Reading the interface between a minibinder and an M24 peptidase domain

The starting design is a 68-residue minibinder with two helices and a short strand between them. It sits against a Peptidase M24 domain-containing protein from Pseudomonadota, pairing its strand with one of the target's and resting its helices on a target loop. Every effect on binding described here is an assessment of a computed complex, with neither structures nor outcomes measured.

The target sequence, possibly one domain of the full protein: MKGRRGPDMAACAAAAKTLFDRVEAHWRDTRCSGVALYDFAHAEAKALGWQLNLDIKGHRVSDFPHAIYRAGDLGDYLERPNGGLWILEIQIAHPHKPYGAFYEDLLV

The starting binder: QPSEEAEEEFREALIRVLRSPKTYVFPLDEDSPEYRRVREERHRERDERYAEAEALLRRFWRRYLRSQ

Predicted complex (target, then binder):
Amino acid sequence: MKGRRGPDMAACAAAAKTLFDRVEAHWRDTRCSGVALYDFAHAEAKALGWQLNLDIKGHRVSDFPHAIYRAGDLGDYLERPNGGLWILEIQIAHPHKPYGAFYEDLLV
Amino acid sequence: QPSEEAEEEFREALIRVLRSPKTYVFPLDEDSPEYRRVREERHRERDERYAEAEALLRRFWRRYLRSQ
Repeated sequence: MKGRRGPDMAACAAAAKTLFDRVEAHWRDTRCSGVALYDFAHAEAKALGWQLNLDIKGHRVSDFPHAIYRAGDLGDYLERPNGGLWILEIQIAHPHKPYGAFYEDLLV
Repeated sequence: QPSEEAEEEFREALIRVLRSPKTYVFPLDEDSPEYRRVREERHRERDERYAEAEALLRRFWRRYLRSQ
């Protein structure tokens, strides 16, 4: 096997970004909790034909202006996650092939 | 206390540093050299961002404390 970025892997990478964008829009539009946000991510990944890694739950990065890092998973957060404080992490796998993709960014 | 304007400027700077618009692709075999290389690249890039963000935060507070 020669290529690491064949058409199927490129589609997986694009799907991770697409899923991230849909989850971010859901966060912005519904003001849901972190728990609910990842429930949406799970359902949306399935609808797109990909498997979401349920162990990847994002994290808190900031308690601005006091600290940059603070422990805590976004997917376990029972409140509405405020912008500028949380990294949304999306990791998916192809349902049948041995590859996956990861995309993360700050929810703003 | 720093002004609301100063806090907003630093918050915007921190957001720019903390943003990580990159997709990582990998084989699912966690024992593979490629999986490990991609994971290490992701962690290294994250650590660099957080170190830069921490430096910005320290400069913000150093400036504020000097005004006492």

Binder Y24, F26 and L28 make backbone hydrogen bonds to target F102, G100 and P98. Just before this stretch, binder R19 forms a salt bridge with target D105. From the helices, binder F10, L14, L18, Y50, L57 and W61 cover the target loop that carries V61, F64, P65 and I68. Each round mutates the best design so far, called the reference, and mutated positions always belong to the binder.

Round 1 changes E to D at position 54, in the second helix, where the glutamate lies against target I68. The mutation is predicted to be tolerated, ranking about level with the reference, and is not carried forward. The shorter aspartate hardly reaches I68, which suggests that this particular contact contributes little.

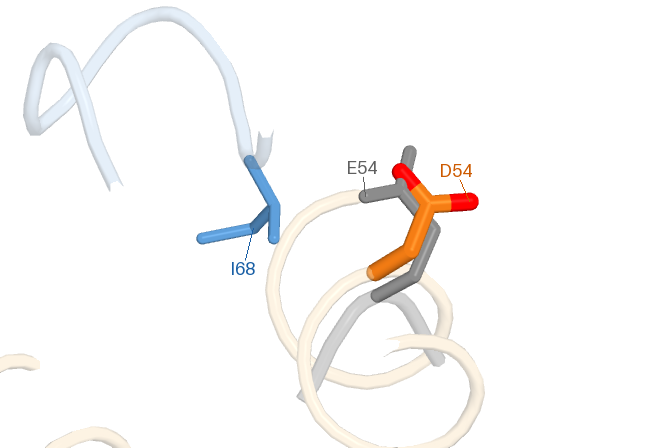
E to D at position 54 beside target I68, with the old side chain in gray, the new one in orange and the target's residues in blue. Only one of the repeated predictions is pictured each time, with dashes for its possible hydrogen bonds; the description keeps to bonds found in a majority of the models.

Round 2 combines R to M at position 19 with V to I at position 25. The arginine pairs with target D105 and touches L106 and V108, while the valine, on the strand, meets target R5, M9 and A13. The variant ranks far worse and is dropped. It has no reliably predicted placement, so there are no new contacts to read. Methionine cannot form the salt bridge, a plausible cause, but the larger isoleucine may also matter.

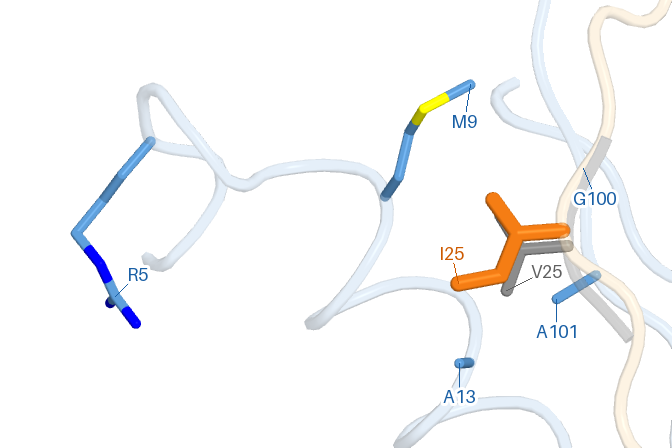
V to I at position 25, with target R5, M9, A13, G100 and A101.

Round 3 makes L to M at position 28 and R to N at position 42. The leucine, just past the strand, nestles against target A93, P98 and Y99, and the arginine leans from the second helix onto target F102. This pair ranks worse, so the reference stands. Methionine keeps only the Y99 contact, without the backbone bond to P98, and asparagine just grazes F102. Binder F26 also loses its packing on F102. A loosened strand region may outweigh the new salt bridges from binder R46 to target E89 and E104.

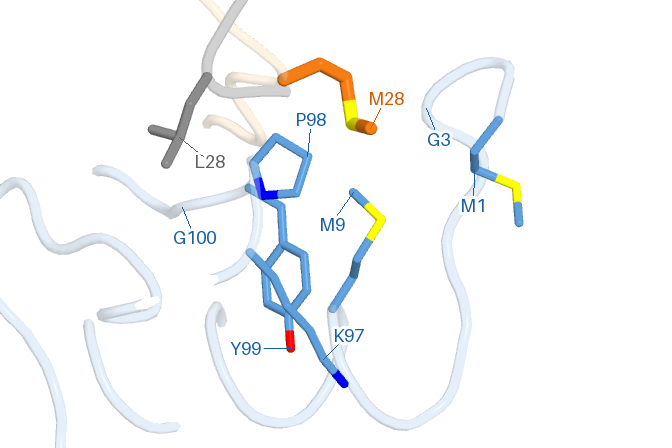
L to M at position 28, with target residues including K97, P98, Y99 and G100.

Round 4 tries T to W at position 23, a loop residue just before the strand that touches target A13. The mutation is predicted to be damaging and is discarded. Tryptophan reaches target M1, A13, K17 and Y103, but binder S20 loses its hydrogen bond to the backbone of target E104, and binder V25 leaves A13. The large ring probably makes its contacts at the expense of its neighbors' fit.

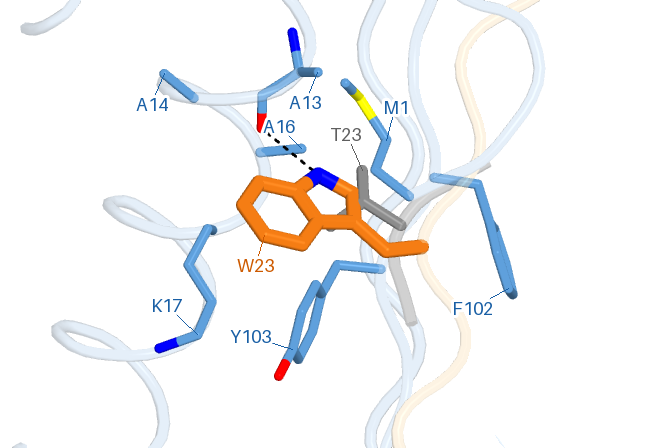
T to W at position 23, with target residues including M1, A13, K17 and Y103.

Round 5 pairs Y to F at position 24 with E to R at position 54. The tyrosine has both side-chain and backbone contact with target F102, and the glutamate touches target I68. The ranking is essentially unchanged, and the reference stays. Phenylalanine preserves the F102 contacts, so the hydroxyl seems dispensable. Arginine still rests on I68 and adds a hydrogen bond to its backbone, with no evident net benefit.

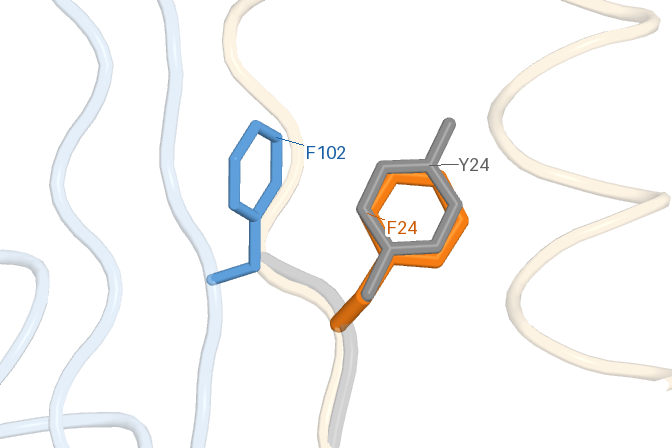
Y to F at position 24, next to target F102.

Round 6 introduces K to W at position 22 and E to W at position 34. The lysine only brushes target F102, Y103 and E104, while the glutamate forms a salt bridge with target R4. The result ranks worse and is set aside. Binder W22 settles on F102 and E104, but W34 finds no stable partner. The missing salt bridge could be responsible, as could the contacts lost at binder S20 and F26.

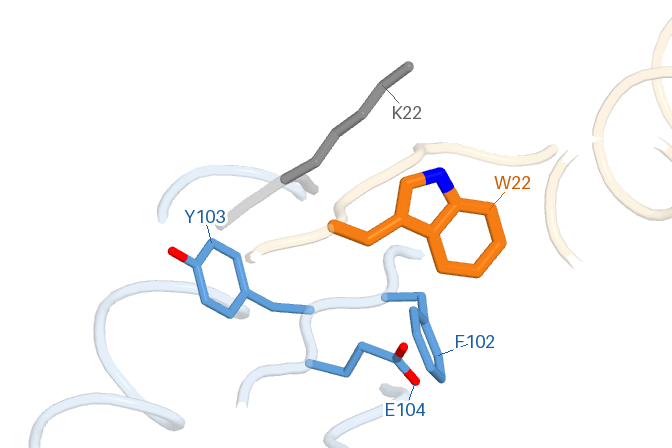
K to W at position 22, with target F102, Y103 and E104.

Round 7 changes S to N at position 20 and R to I at position 42. The serine hydrogen bonds with target E104 and D105, and the arginine lies on target F102. Together the mutations are predicted to be advantageous, and this design becomes the reference. Both new residues keep the old contacts, while binder T23 gains target Y103, binder R39 bonds to target Q91, and binder R46 meets target H59. Isoleucine may suit the nonpolar F102 ring better than arginine does, though neither mutation is tested alone.

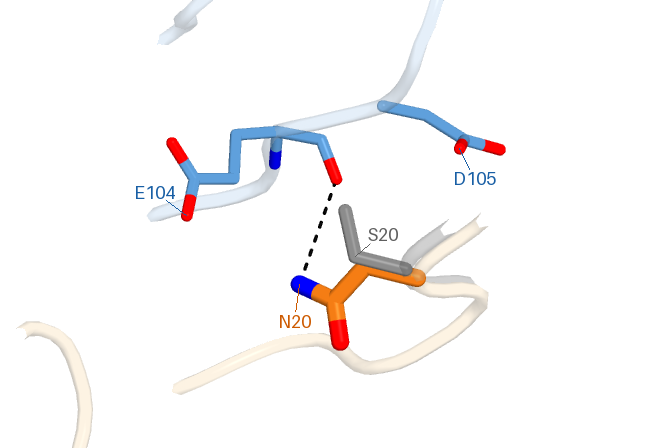
S to N at position 20, with target E104 and D105.

Round 8 makes R to F at position 39, replacing the second-helix arginine that now hydrogen bonds to target Q91. The variant ranks better and takes over as the reference. Phenylalanine makes only glancing contact with Q91, so the contacts do not explain the gain. One possibility is that removing a flexible, charged side chain lowers the cost of bringing this helix near the target.

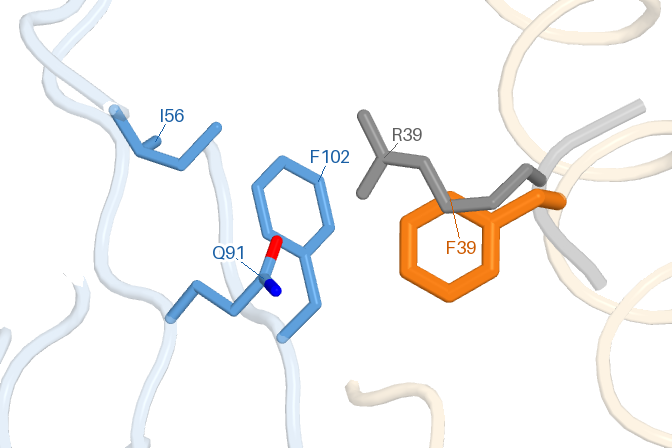
R to F at position 39, with target I56, Q91 and F102.

Round 9 combines Y to E at position 50 with E to D at position 54. The tyrosine hydrogen bonds to target H59 and lies against H59, V61 and R70, and the glutamate touches target I68. The combination is predicted to be damaging and is not kept. Binder E50 forms a salt bridge with R70 but gives up the ring's contacts, and D54 again scarcely reaches I68. Since aspartate alone is tolerated in round 1, losing the tyrosine is the likelier cause.

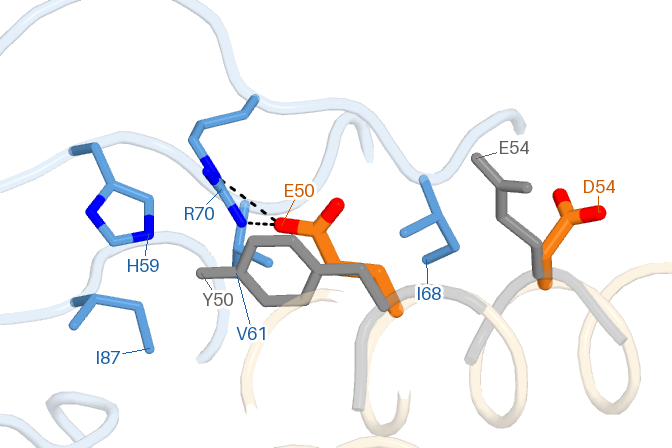
Y to E at position 50 and E to D at position 54, with target H59, V61, I68, R70 and I87.

Round 10 tests L to K at position 18, where the first helix presses on target V61 and L106. It ranks far worse, leaving the reference in place. Lysine holds no lasting contact, and the loss spreads: binder F10 and R11 leave target F64, and binder L14 leaves target I68. A charge is costly to bury among nonpolar groups, and it probably displaces the helix.

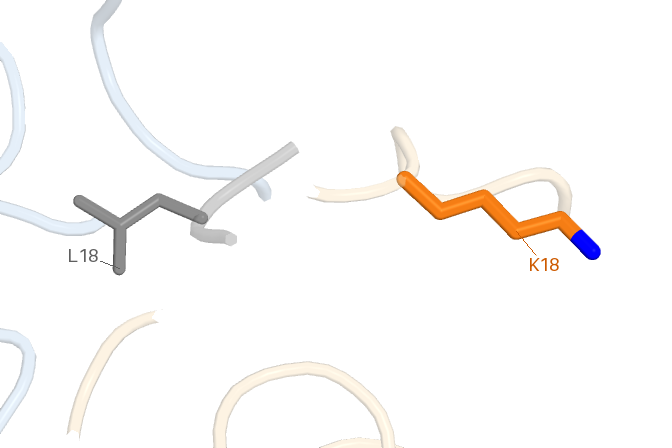
L to K at position 18, with the old binder superimposed on the new pose.

Round 11 makes T to Y at position 23 and L to M at position 28. The threonine touches target A13 and Y103, and the leucine target A93, P98 and Y99. This pair is predicted to be severely damaging and is rejected. Both replacements keep the same partners, so the contacts leave the drop unexplained. A large ring at 23 and methionine at 28 each appear in an earlier variant that ranks worse, which hints at a problem of shape.

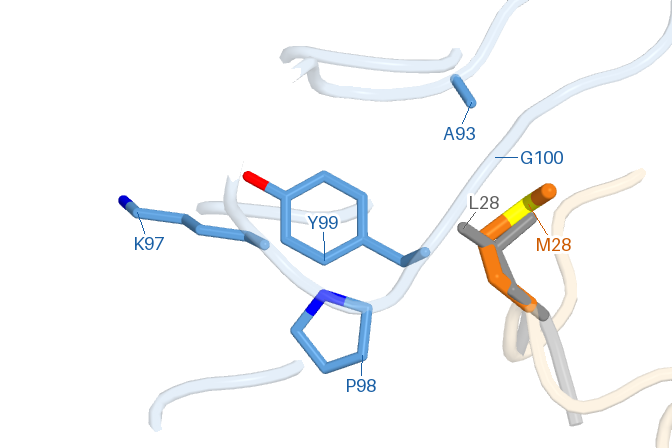
L to M at position 28, with target A93, K97, P98, Y99 and G100.

Round 12 brings R to Y at position 19 and L to A at position 28. The arginine pairs with target D105 and touches L106, while the leucine covers target A93, P98 and Y99. The design ranks far worse and goes no further. Tyrosine touches D105 without a salt bridge, alanine keeps only the backbone bond to P98, and binder N20 loses its bond to target E104. Lost charge pairing and lost nonpolar packing may both contribute.

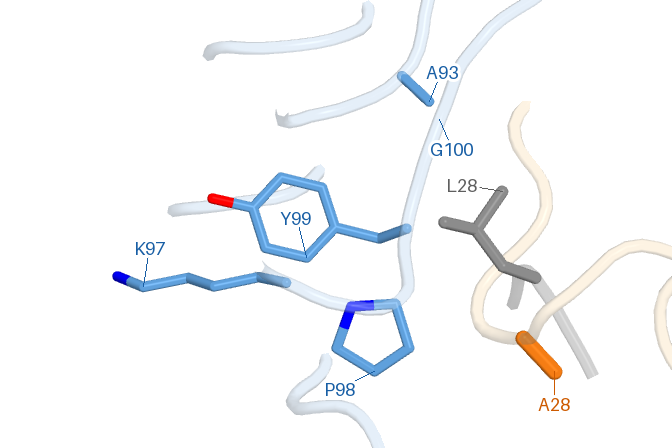
L to A at position 28, with target A93, K97, P98, Y99 and G100.

Round 13 changes N to H at position 20 and R to S at position 46. The asparagine bonds with target E104 and D105. The arginine touches target H59 and forms salt bridges with E89 and E104, but also sits near the positive charge of target R70. The pair ranks better and becomes the reference. Serine hydrogen bonds to R70, and histidine keeps only the backbone bond to D105. Packing shifts elsewhere, with binder L14 gaining target F64 and binder L18 losing target L106. Relief of charge repulsion may outweigh the lost salt bridges, although the histidine's share cannot be separated.

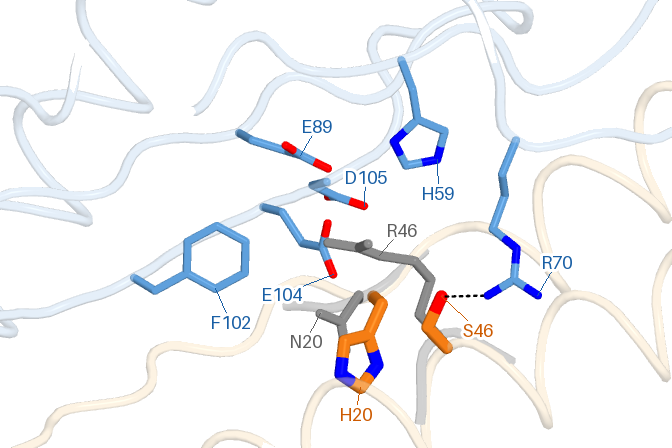
R to S at position 46 and N to H at position 20, with target H59, R70, E89, F102, E104 and D105.

Round 14 pairs S to L at position 46 with F to V at position 60. The serine bonds to target R70, and the phenylalanine lightly brushes target P65. The mutations are predicted to be highly damaging, and neither is kept. The binder cannot be placed with confidence, so any explanation is tentative. Leucine may fit poorly among charged neighbors, or valine, a weak helix former, may unsettle the binder's own fold.

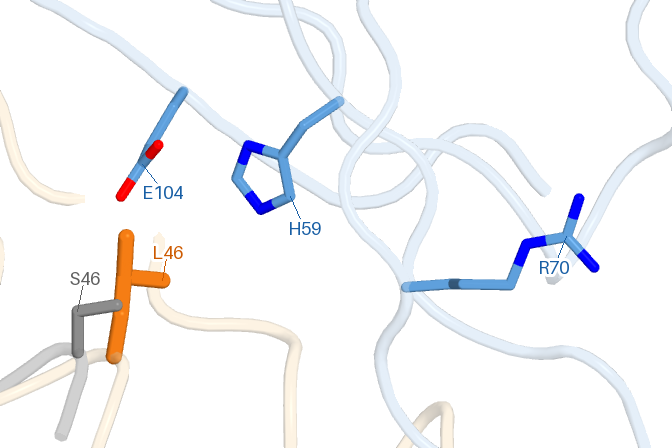
S to L at position 46, with target H59, R70 and E104.

Round 15 makes I to L at position 15 and F to M at position 39. The isoleucine rests on target L106 and V108, and the phenylalanine skims target Q91. The variant ranks worse, so the reference holds. Leucine keeps L106 but exchanges V108 for target G84, and methionine has no persistent contact. Isoleucine's branching may fit this patch better, or the ring at 39 may matter in a way its contacts do not show.

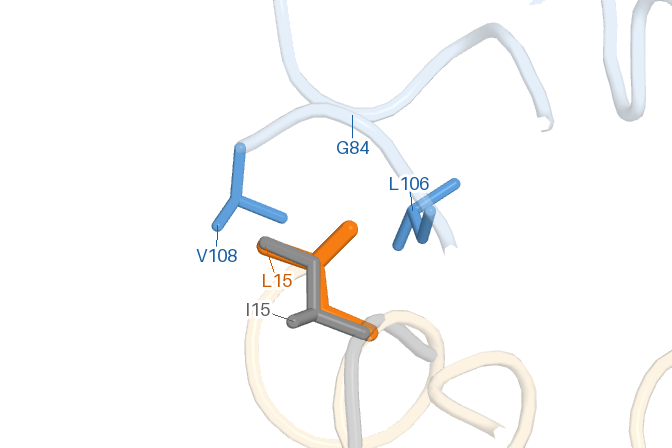
I to L at position 15, with target G84, L106 and V108.

Round 16 combines T to V at position 23 with L to R at position 65. The threonine touches target A13 and Y103, while the leucine has no regular partner on the target. The pair is predicted to be tolerated, with no real change in rank, and is not adopted. Valine keeps the threonine's contacts, and arginine stays off the interface. Valine is close to threonine in shape, so size appears to matter more at 23 than the hydroxyl does.

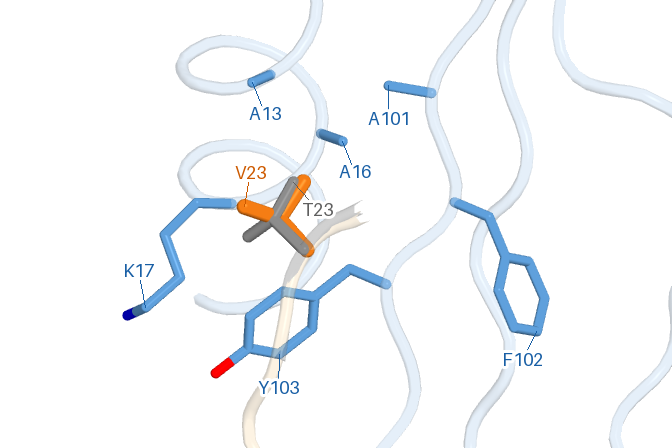
T to V at position 23, with target residues including A13, K17 and Y103.

Round 17 tries H to N at position 20 and Y to E at position 50. The histidine's backbone bonds to target D105, and the tyrosine bonds to target H59 while covering V61, I68 and R70. The design ranks worse and is dropped. Asparagine keeps the backbone bond, but glutamate makes only faint contact with the tyrosine's partners, and binder D47 loses its salt bridge to target R70. As in round 9, the missing ring is the likely cause, though it is never removed alone.

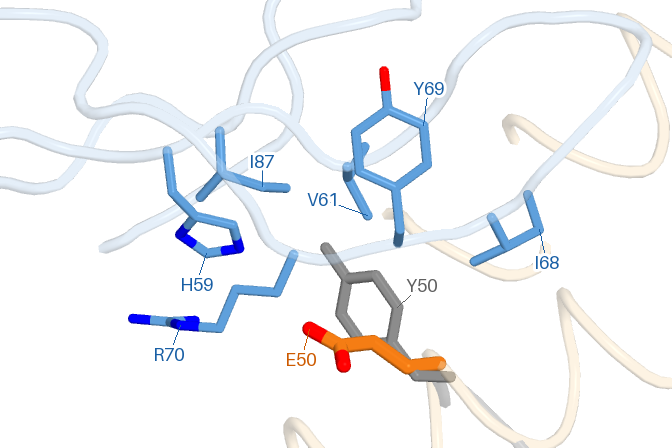
Y to E at position 50, with target H59, V61, I68, Y69, R70 and I87.

The best design overall is the reference from round 13. It ranks far better than the start, and its interface is predicted with confidence. Its net mutations are S to H at position 20, R to F at position 39, R to I at position 42 and R to S at position 46.

Its sequence: QPSEEAEEEFREALIRVLRHPKTYVFPLDEDSPEYRRVFEEIHRESDERYAEAEALLRRFWRRYLRSQ

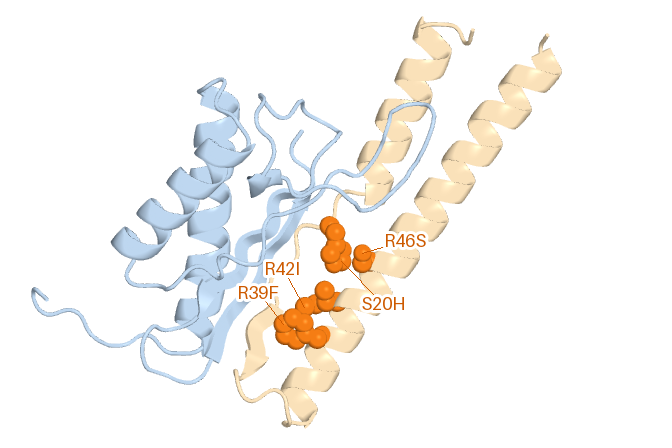
The whole final complex, with the target in pale blue, the binder in pale orange and the side chains that differ from the start as orange spheres.

Against this target, the predictions favor a paired strand supported by well-fitted nonpolar side chains. Binder positions 24 and 26 carry aromatic rings against target F102, with tyrosine or phenylalanine acceptable at 24, and leucine appears preferable to methionine or alanine at 28. Binder F10, L14, L57 and W61 cover the target loop from F64 to I68. The clearest single case for a nonpolar side chain is binder L18, against target V61. Evidence from paired mutations supports isoleucine at 15, arginine at 19 facing target D105, and tyrosine at 50 beside target H59.

Along the second helix, the predictions favor fewer arginines: phenylalanine at 39 and, less certainly, isoleucine at 42 and a small polar residue at 46 near target R70. Positions 54 and 65 appear permissive. They disfavor a positive charge at 18, a large ring at 23, where compact threonine or valine fits, and glutamate in place of the ring at 50, even when it offers a new salt bridge.